User: The target is RNA polymerase subunit sigma-24 from Bacteroidota: MTKSKLTDHELVTRFIDGEQSSFEILVKRHKDKVYTYILLMVKNEHLAQDIFQETFIKVVKSLHSGRYQENGKFISWVIRIAHNLIIDHFRKDKQMKTYSNDAYEVDIFNSSRFSDKTIEEDIIQEQIMTDVRALVEFLPDEQKEVIVLRHFMGLSFKEIADQTDVSINTALGRMRYALINLRKLVEEKKLSLTLT

The starting nanobody, numbered sequentially, is: QVQLQESGGGLVQPGGSLRLSCAASGDISNMDAVGWYRQAPGHQRELVAVKLRDDGTYYTESVKGRFTISRDNARKMVYLQMNSLKPEDTAVYYCNAVRFGFGLLLFKTDDYWGQGTQVTVSS

Predicted complex (target, then binder):
């Protein structure tokens, strides 16, 4: 039985018991999704790499200290650590660093993680997510975050509410307003593109 | 296009019970969220109870243990059983069903609301 078929819970347990290769599998399984979340939020490849590294350092420390709770998905917990590091960076309130146009790994954003898709379906999904990334840059940060967490990271609304420390009502409301604003942007850009 | 129609509101004494019903004119099984909101005079509309497609059921803190949301997909109905009613539960209650479109749907949101049903808790 290869370790790549073990659940996140089984891998965490083995890592805590001293099996370092189990953590390598956890990192490999989740790194692209975590890195992409960070990059979407900070828009700077160098900063994203720094926060990514710090995120997994904290994950290791927290697993060894017994702070990992078994009441949710491992990926959601890791993204919460990354979120807090991003907030800490912005709270220090130094000048936000340069916007980055780095390319994304589209397979990370594929919400259909449970099955292989056809190549045509993967290409269509990739194009949709690229367009969304461009549009979400125009949103207020809280609306951008709910879009990213829901549609890029695949979190449920309960997980989003917990992660962003708001009520379910607020998370749903943020999604409503985010989609209203995105719809307006599509209409504005469609009119512009039609007149080219 | 789905239409939602609430019923079952009325006047009830403190400690009493009401069961609100919401009839949908179309299929709401694919919605991201189906639930109940309320709005008291001079206040913003607030979430009371919601069934989330991916997560189960949420209740706002002030109604936990007293209210129960349920649904019947075959009949296209959503219910809110309200027990141990208090004067502060007085409001217009709205049924809501929302689907958050993304990608190929160009962010189109199907956000359906009923007209509301009045619940008044007073002696």
């Amino acid at each position: 039985m290869t370790k790549s078929k073990l659940t996140d819970h089984e891998l965490v347990t083995r890592f805590i018991d001293g099996e370092q290769s189990s953590f390598e599998i956890l990192v490999k399984r989740h790194k692209d999704k975590v890195y992409t979340y960070i990059l979407l939020m900070v828009k700077n490849e160098h900063l994203a790499q720094d926060i990514f590294q710090e995120t997994f350092i904290k994950v290791v420390k927290s697993l060894h200290s017994g702070r990992y709770q078994e009441n949710g998905k491992f990926i959601s917990w890791v993204i919460r650590i990354a979120h807090n590091l991003i907030i800490d960076h912005f709270r220090k309130d130094k000048q936000m660093k340069t916007y980055s146009n780095d390319a994304y790994e589209v397979d990370i954003f594929n919400s259909s993680r449970f099955s292989d898709k056809t190549i045509e379906e993967d290409i269509i999904q990739e194009q949709i997510m690229t367009d969304v990334r461009a549009l979400v840059e125009f949103l207020p940060d809280e609306q951008k975050e709910v879009i990213v967490l829901r549609h890029f990271m695949g979190l449920s609304f309960k997980e989003i509410a917990d992660q962003t420390d708001v009520s379910i009502n607020t998370a749903l409301g943020r999604m409503r307003y985010a989609l209203i604003n995105l719809r307006k942007l599509v209409e504005e850009k469609k009119l512009s593109l039609t007149l080219t | 296009q789905v239409q939602l129609q609430e019923s079952g509101g009325g006047l009830v004494q403190p400690g009493g019970s009401l069961r609100l019903s919401c009839a949908a004119s179309g299929d709401i099984s694919n919605m991201d969220a189906v639930g109940w909101y309320r709005q008291a005079p001079g206040h913003q509309r607030e979430l009371v109870a919601v069934k989330l497609r991916d997560d189960g059921t949420y209740y706002t803190e002030s109604v936990k243990g007293r209210f129960t949301i349920s649904r019947d997909n075959a009949r296209k109905m959503v219910y809110l059983q309200m027990n141990s009613l208090k004067p502060e539960d007085t409001a217009v209650y709205y049924c809501n069903a929302v689907r958050f479109g993304f990608g190929l749907l160009l962010f189109k949101t199907d956000d359906y609301w009923g007209q509301g049903t009045q619940v008044t808790v007073s002696s």

All structures and binding outcomes here are computed rather than measured. What does L104P/T109V in the binder's CDR3 do?

Reply: It is predicted to strengthen binding and becomes the working design. T109 only grazes target L179, whereas V109 packs against L179 and R176, plausibly because a methyl suits this surface better than a hydroxyl. P104 stays peripheral, though either edit could contribute.

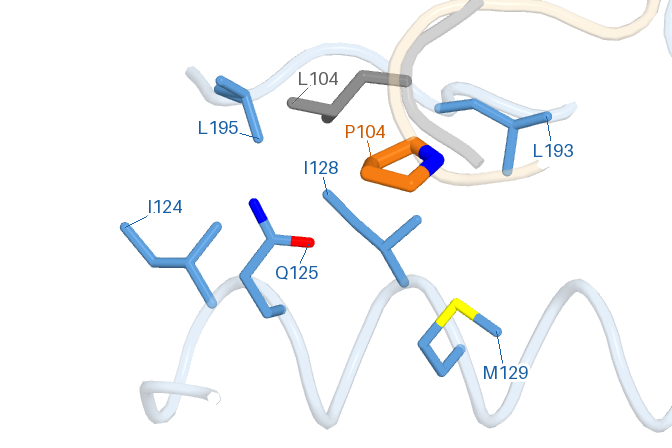
L104P near target I128, L193 and L195, with the old side chain gray, the new orange and the target blue. In every panel, a dashed line is a polar contact in that particular model; the text follows the consensus of the predictions, so the two can differ.

User: What about D54N/Y58R/F100L, across CDR2 and CDR3?

Reply: Predicted binding is far weaker, so the edits are dropped. No reliable pose emerges. In the working design, D54 pairs with target R150, Y58 rests on target I168, and F100 fits among target F157, L172, M175, R176 and L179. Disturbing any of these could matter.

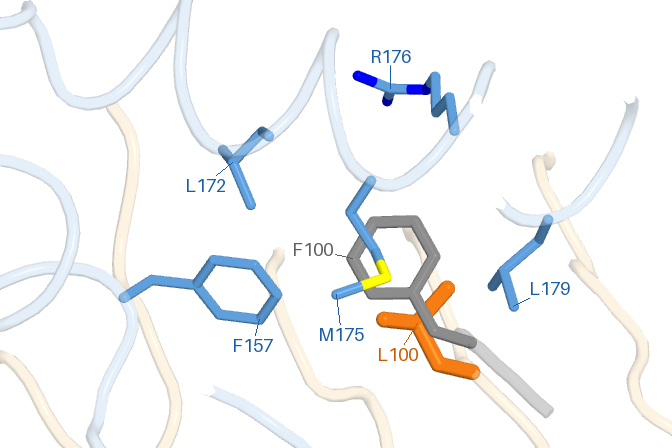
F100L laid onto the earlier pose, among target F157, L172, M175, R176 and L179.

User: And V50Y/F107L, in the same loops?

Reply: It scores far below the working design. Y50 gains a hydrogen bond to target R176, but L107 keeps only target L182 and R183, giving up the ring's contacts with V132, L179, V186 and L193. Leucine may cover too little of this hydrophobic patch.

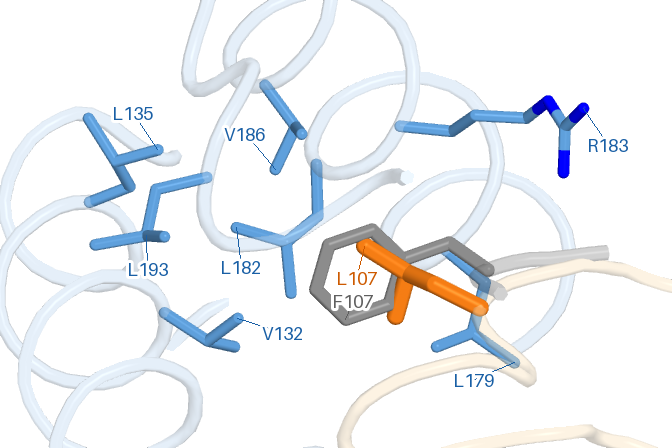
F107L with target V132, L179, L182, R183 and V186.

User: How does L52Y/G101E/F102I fare?

Reply: It is computed to be highly unfavorable. The binder adopts a different pose, with Y52 against target K61 and H64. Previously L52 touched target I168 and L172, and F102 sat among target V132, I147, H151, F152 and L179. The move suggests the original fit is disrupted, without showing which edit is responsible.

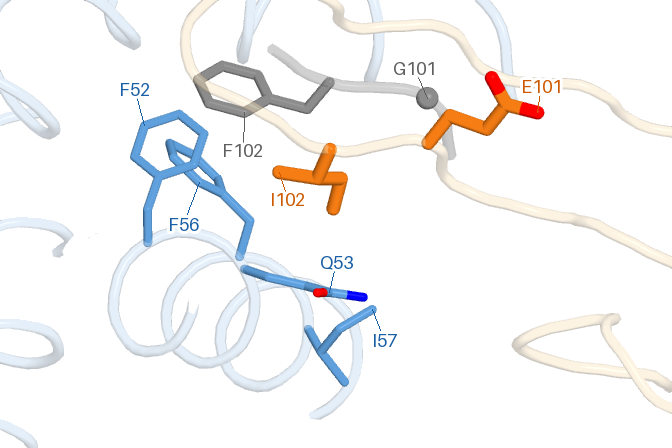
F102I/G101E, with the old binder laid onto the new pose near target F52, Q53, F56 and I57.

User: What happens with D32S in CDR1 plus F102Y?

Reply: The pair is predicted to weaken binding greatly. Serine loses the salt bridge to target R150. Y102 hydrogen-bonds to target H151 but loses the pocket's other contacts, perhaps because its hydroxyl is hard to bury among nonpolar side chains.

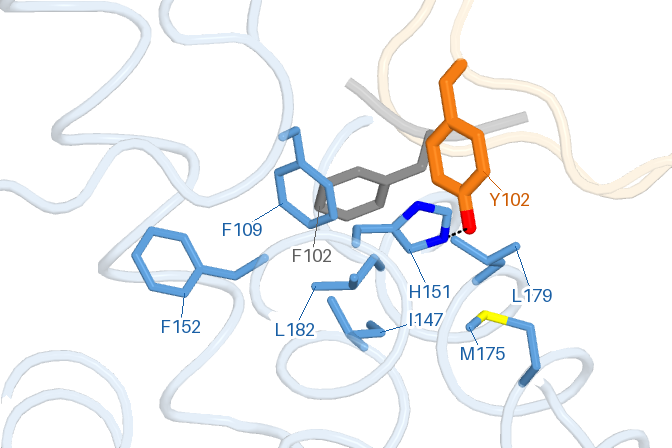
F102Y with target I147, H151, F152 and L179.

User: And L52W/F100I?

Reply: This is predicted to be very damaging, and the binder cannot be placed with confidence. Tryptophan might crowd target I168 and L172, while branched isoleucine may not fill the space of the F100 ring, but both ideas are conjecture.

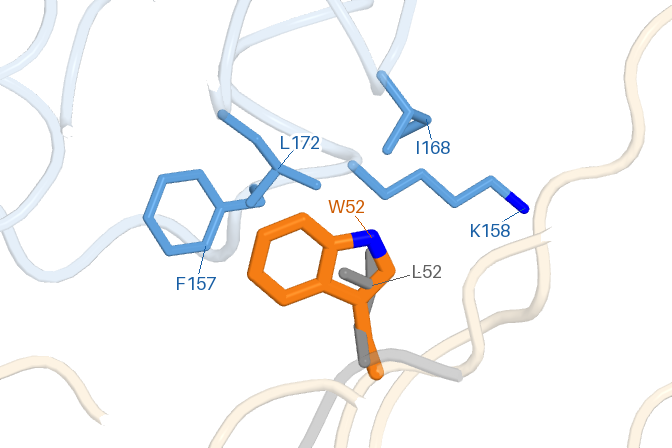
L52W laid onto the earlier pose, near target F157, K158, I168 and L172.

User: What does D32E/V50R/Y58I do in CDR1 and CDR2?

Reply: Predicted binding is about unchanged, so the working design still carries only L104P/T109V. E32 preserves the salt bridge to target R150, and I58 still rests on target I168. R50 gains a hydrogen bond to target N169 as binder Y37 loses its own, which may be an even trade.

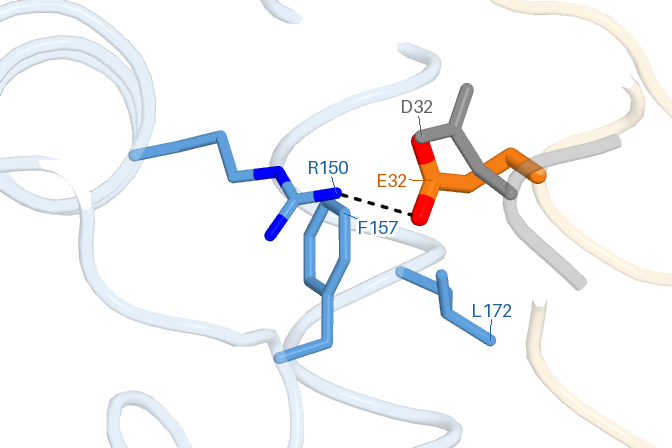
D32E with target R150, F157 and L172.

User: How about R53Q/G101A/F102R/F107I?

Reply: It scores far below the working design, and the pose shifts. Q53 removes a positive charge near target R150, but R102 brings another there and abandons the hydrophobic pocket. I107 reaches only target L182 and V186. Losing both rings probably outweighs any relief at position 53.

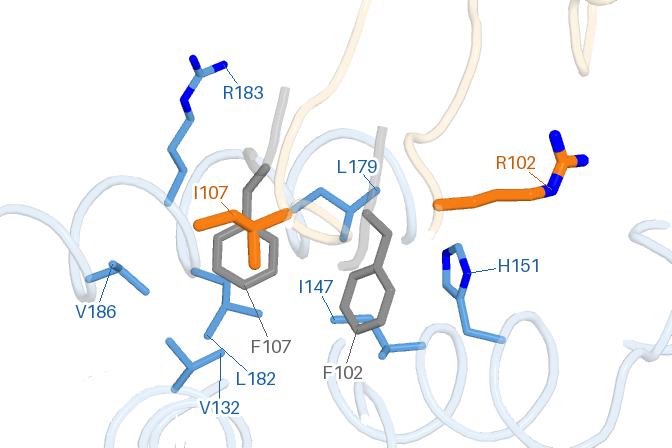
F107I/F102R with target V132, H151, L179, L182 and V186.

User: This round has an edit in each CDR: V34T/Y58D/L106D. What follows?

Reply: It is computed to be favorable, and all three edits are carried forward. Y58 simply leaned on target I168, while D58 keeps that contact and hydrogen-bonds to its backbone. A carboxylate suits the exposed amides at the start of a helix, a likely reason for the gain. T34 and D106 make no lasting target contact, though indirect effects are possible.

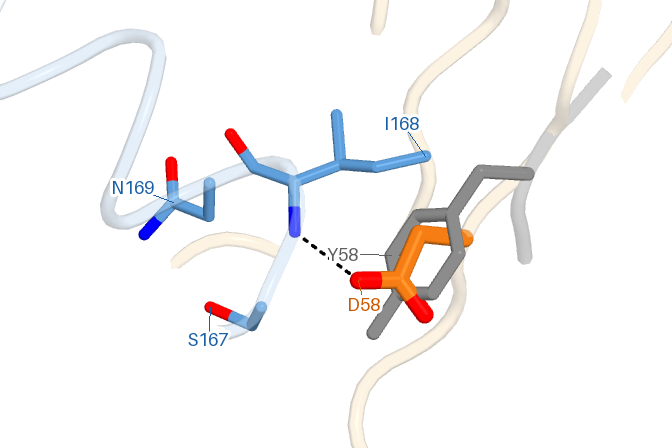
Y58D with target S167, I168 and N169.

User: What about R53Q/R99I/G101Y/D110Y?

Reply: Predicted binding is stronger, making this the working design. Neutral Q53 in CDR2 presumably relieves repulsion from target R150. In CDR3, I99 and Y110 have no steady target partner, and Y101 only brushes target L179. Binder D58 also gains a backbone hydrogen bond to target N169, and binder L105 reaches target V132, so the credit cannot be assigned to one edit.

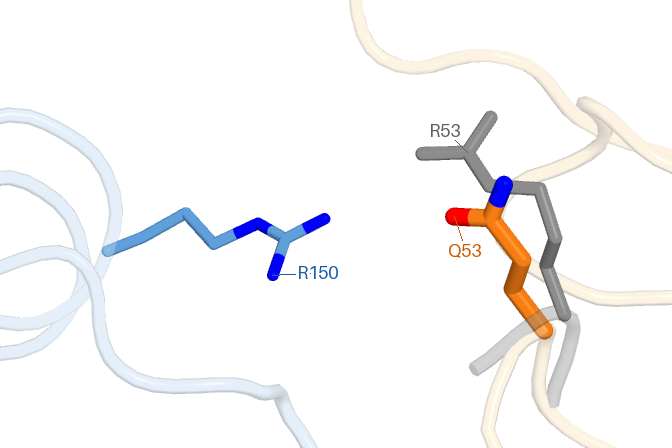
R53Q beside target R150.

User: And G56L/D58L/Y101F?

Reply: It is predicted to weaken binding. Both new CDR2 leucines touch target K158, but the L58 side chain cannot accept hydrogen bonds from the backbone of target I168 and N169. The added packing apparently does not compensate. F101, like the tyrosine, remains marginal.

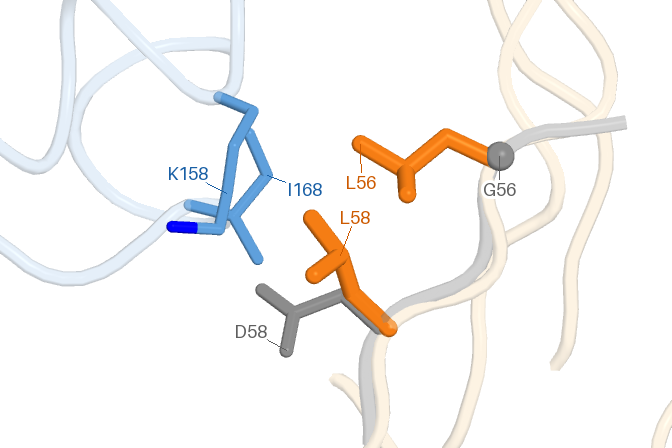
D58L/G56L, with the old binder laid onto the new pose near target K158 and I168.

User: How does D32L/P104Y/L105Y/D111I compare?

Reply: It scores far below the working design. D32 and D111 formed salt bridges with target R150 and R176, respectively, and their replacements offer only nonpolar contact. Y104 settles against target I128, and Y105 trades target V132 for L135. Losing both charge pairs is a plausible cause.

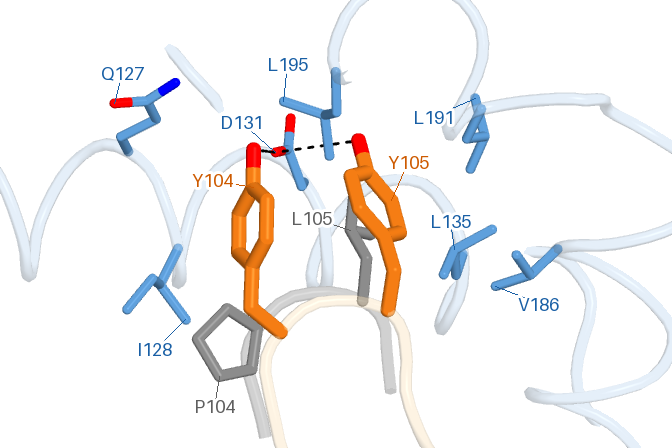
L105Y/P104Y with target I128, D131, L135 and V186.

User: What about V50R/D54S/T57Y, all in CDR2?

Reply: It is predicted to be tolerated, with no real gain, and is not kept. R50 again hydrogen-bonds to target N169, while S54 loses the bond to target S156 and binder D58 loses the one to target I168. These changes may cancel, and Y57 hardly reaches the target.

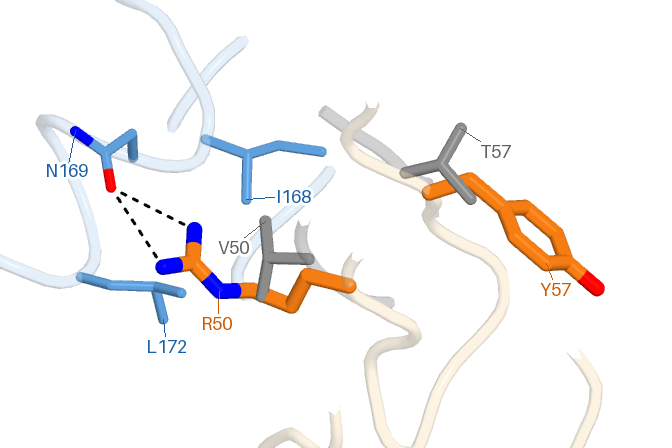
V50R/T57Y with target I168, N169 and L172.

User: And D58L/F102W/F107Y?

Reply: It is computed to be unfavorable. W102 keeps the same pocket partners as phenylalanine, but Y107 loses target L179 and R183, and L58 again forfeits the backbone hydrogen bonds. Those losses could explain the result, leaving tryptophan's own effect unresolved.

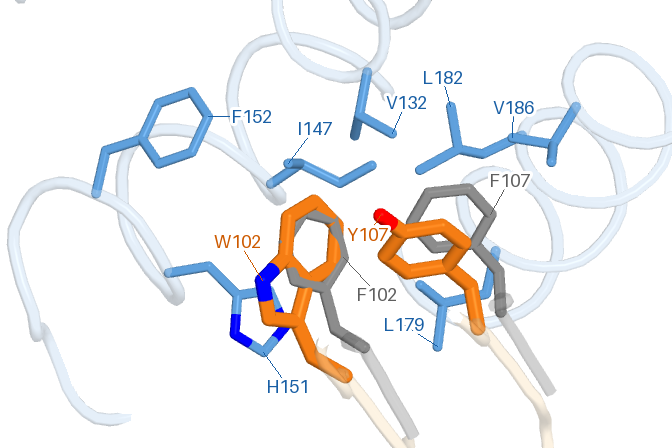
F102W/F107Y with target V132, I147, H151, F152, L182 and V186.

User: What does L105E/V109D do in CDR3?

Reply: Predicted binding is much weaker. L105 lay against target D131, V132 and V186, whereas E105 merely skims T130, possibly repelled by D131. D109 gains a salt bridge to target R183, yet binder F102 loses target L179. Acids seem poorly suited to this largely hydrophobic face.

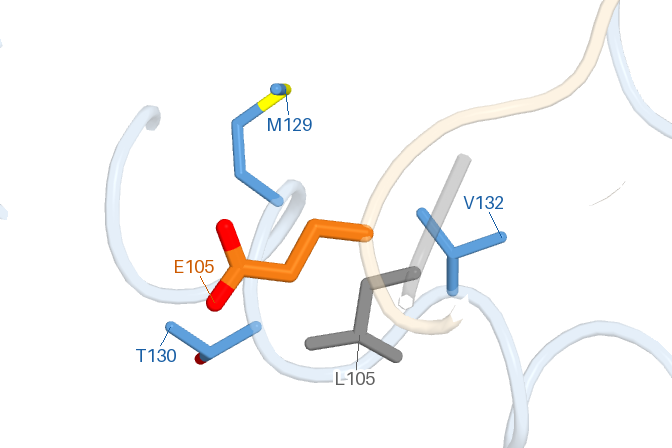
L105E, with the old binder laid onto the new pose near target M129, T130 and V132.

User: Which design comes out best overall?

Reply: The one combining L104P/T109V, V34T/Y58D/L106D and R53Q/R99I/G101Y/D110Y. Its interface is modelled with confidence, and its predicted binding is far stronger than the starting nanobody's.

Its sequence is: QVQLQESGGGLVQPGGSLRLSCAASGDISNMDATGWYRQAPGHQRELVAVKLQDDGTDYTESVKGRFTISRDNARKMVYLQMNSLKPEDTAVYYCNAVIFYFGPLDFKVYDYWGQGTQVTVSS

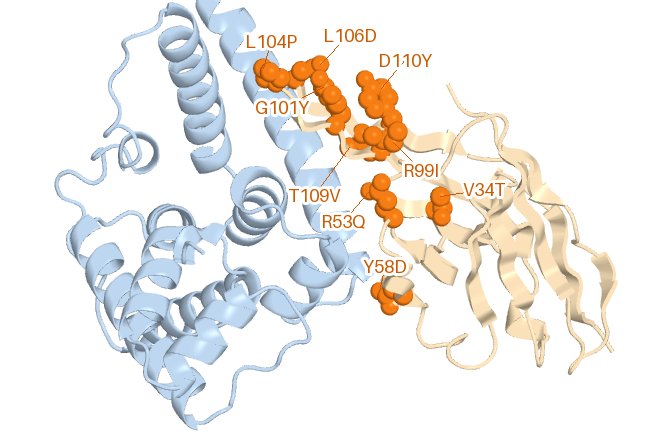
The final complex, with the target pale blue, the binder pale orange and side chains that differ from the start as orange spheres.

User: What does this target want from a binder?

Reply: The predictions favor a hydrophobic CDR3 built around three phenylalanines: F100 against target F157, L172 and M175, F102 in the pocket by target I147, H151 and F152, and F107 across target L179, L182 and V186. Binder L52, L105 and V109 extend that nonpolar surface.

Around it, they favor acids at binder positions 32 and 111 to pair with target R150 and R176, aspartate at 58 for the backbone of target I168 and N169, and a neutral residue at 53.

They disfavor aliphatic or more polar replacements for the three rings, positive charge near target R150, removal of those acids, and acids at binder 105 and 109 together. Because every round combines edits, each single-position preference remains an inference.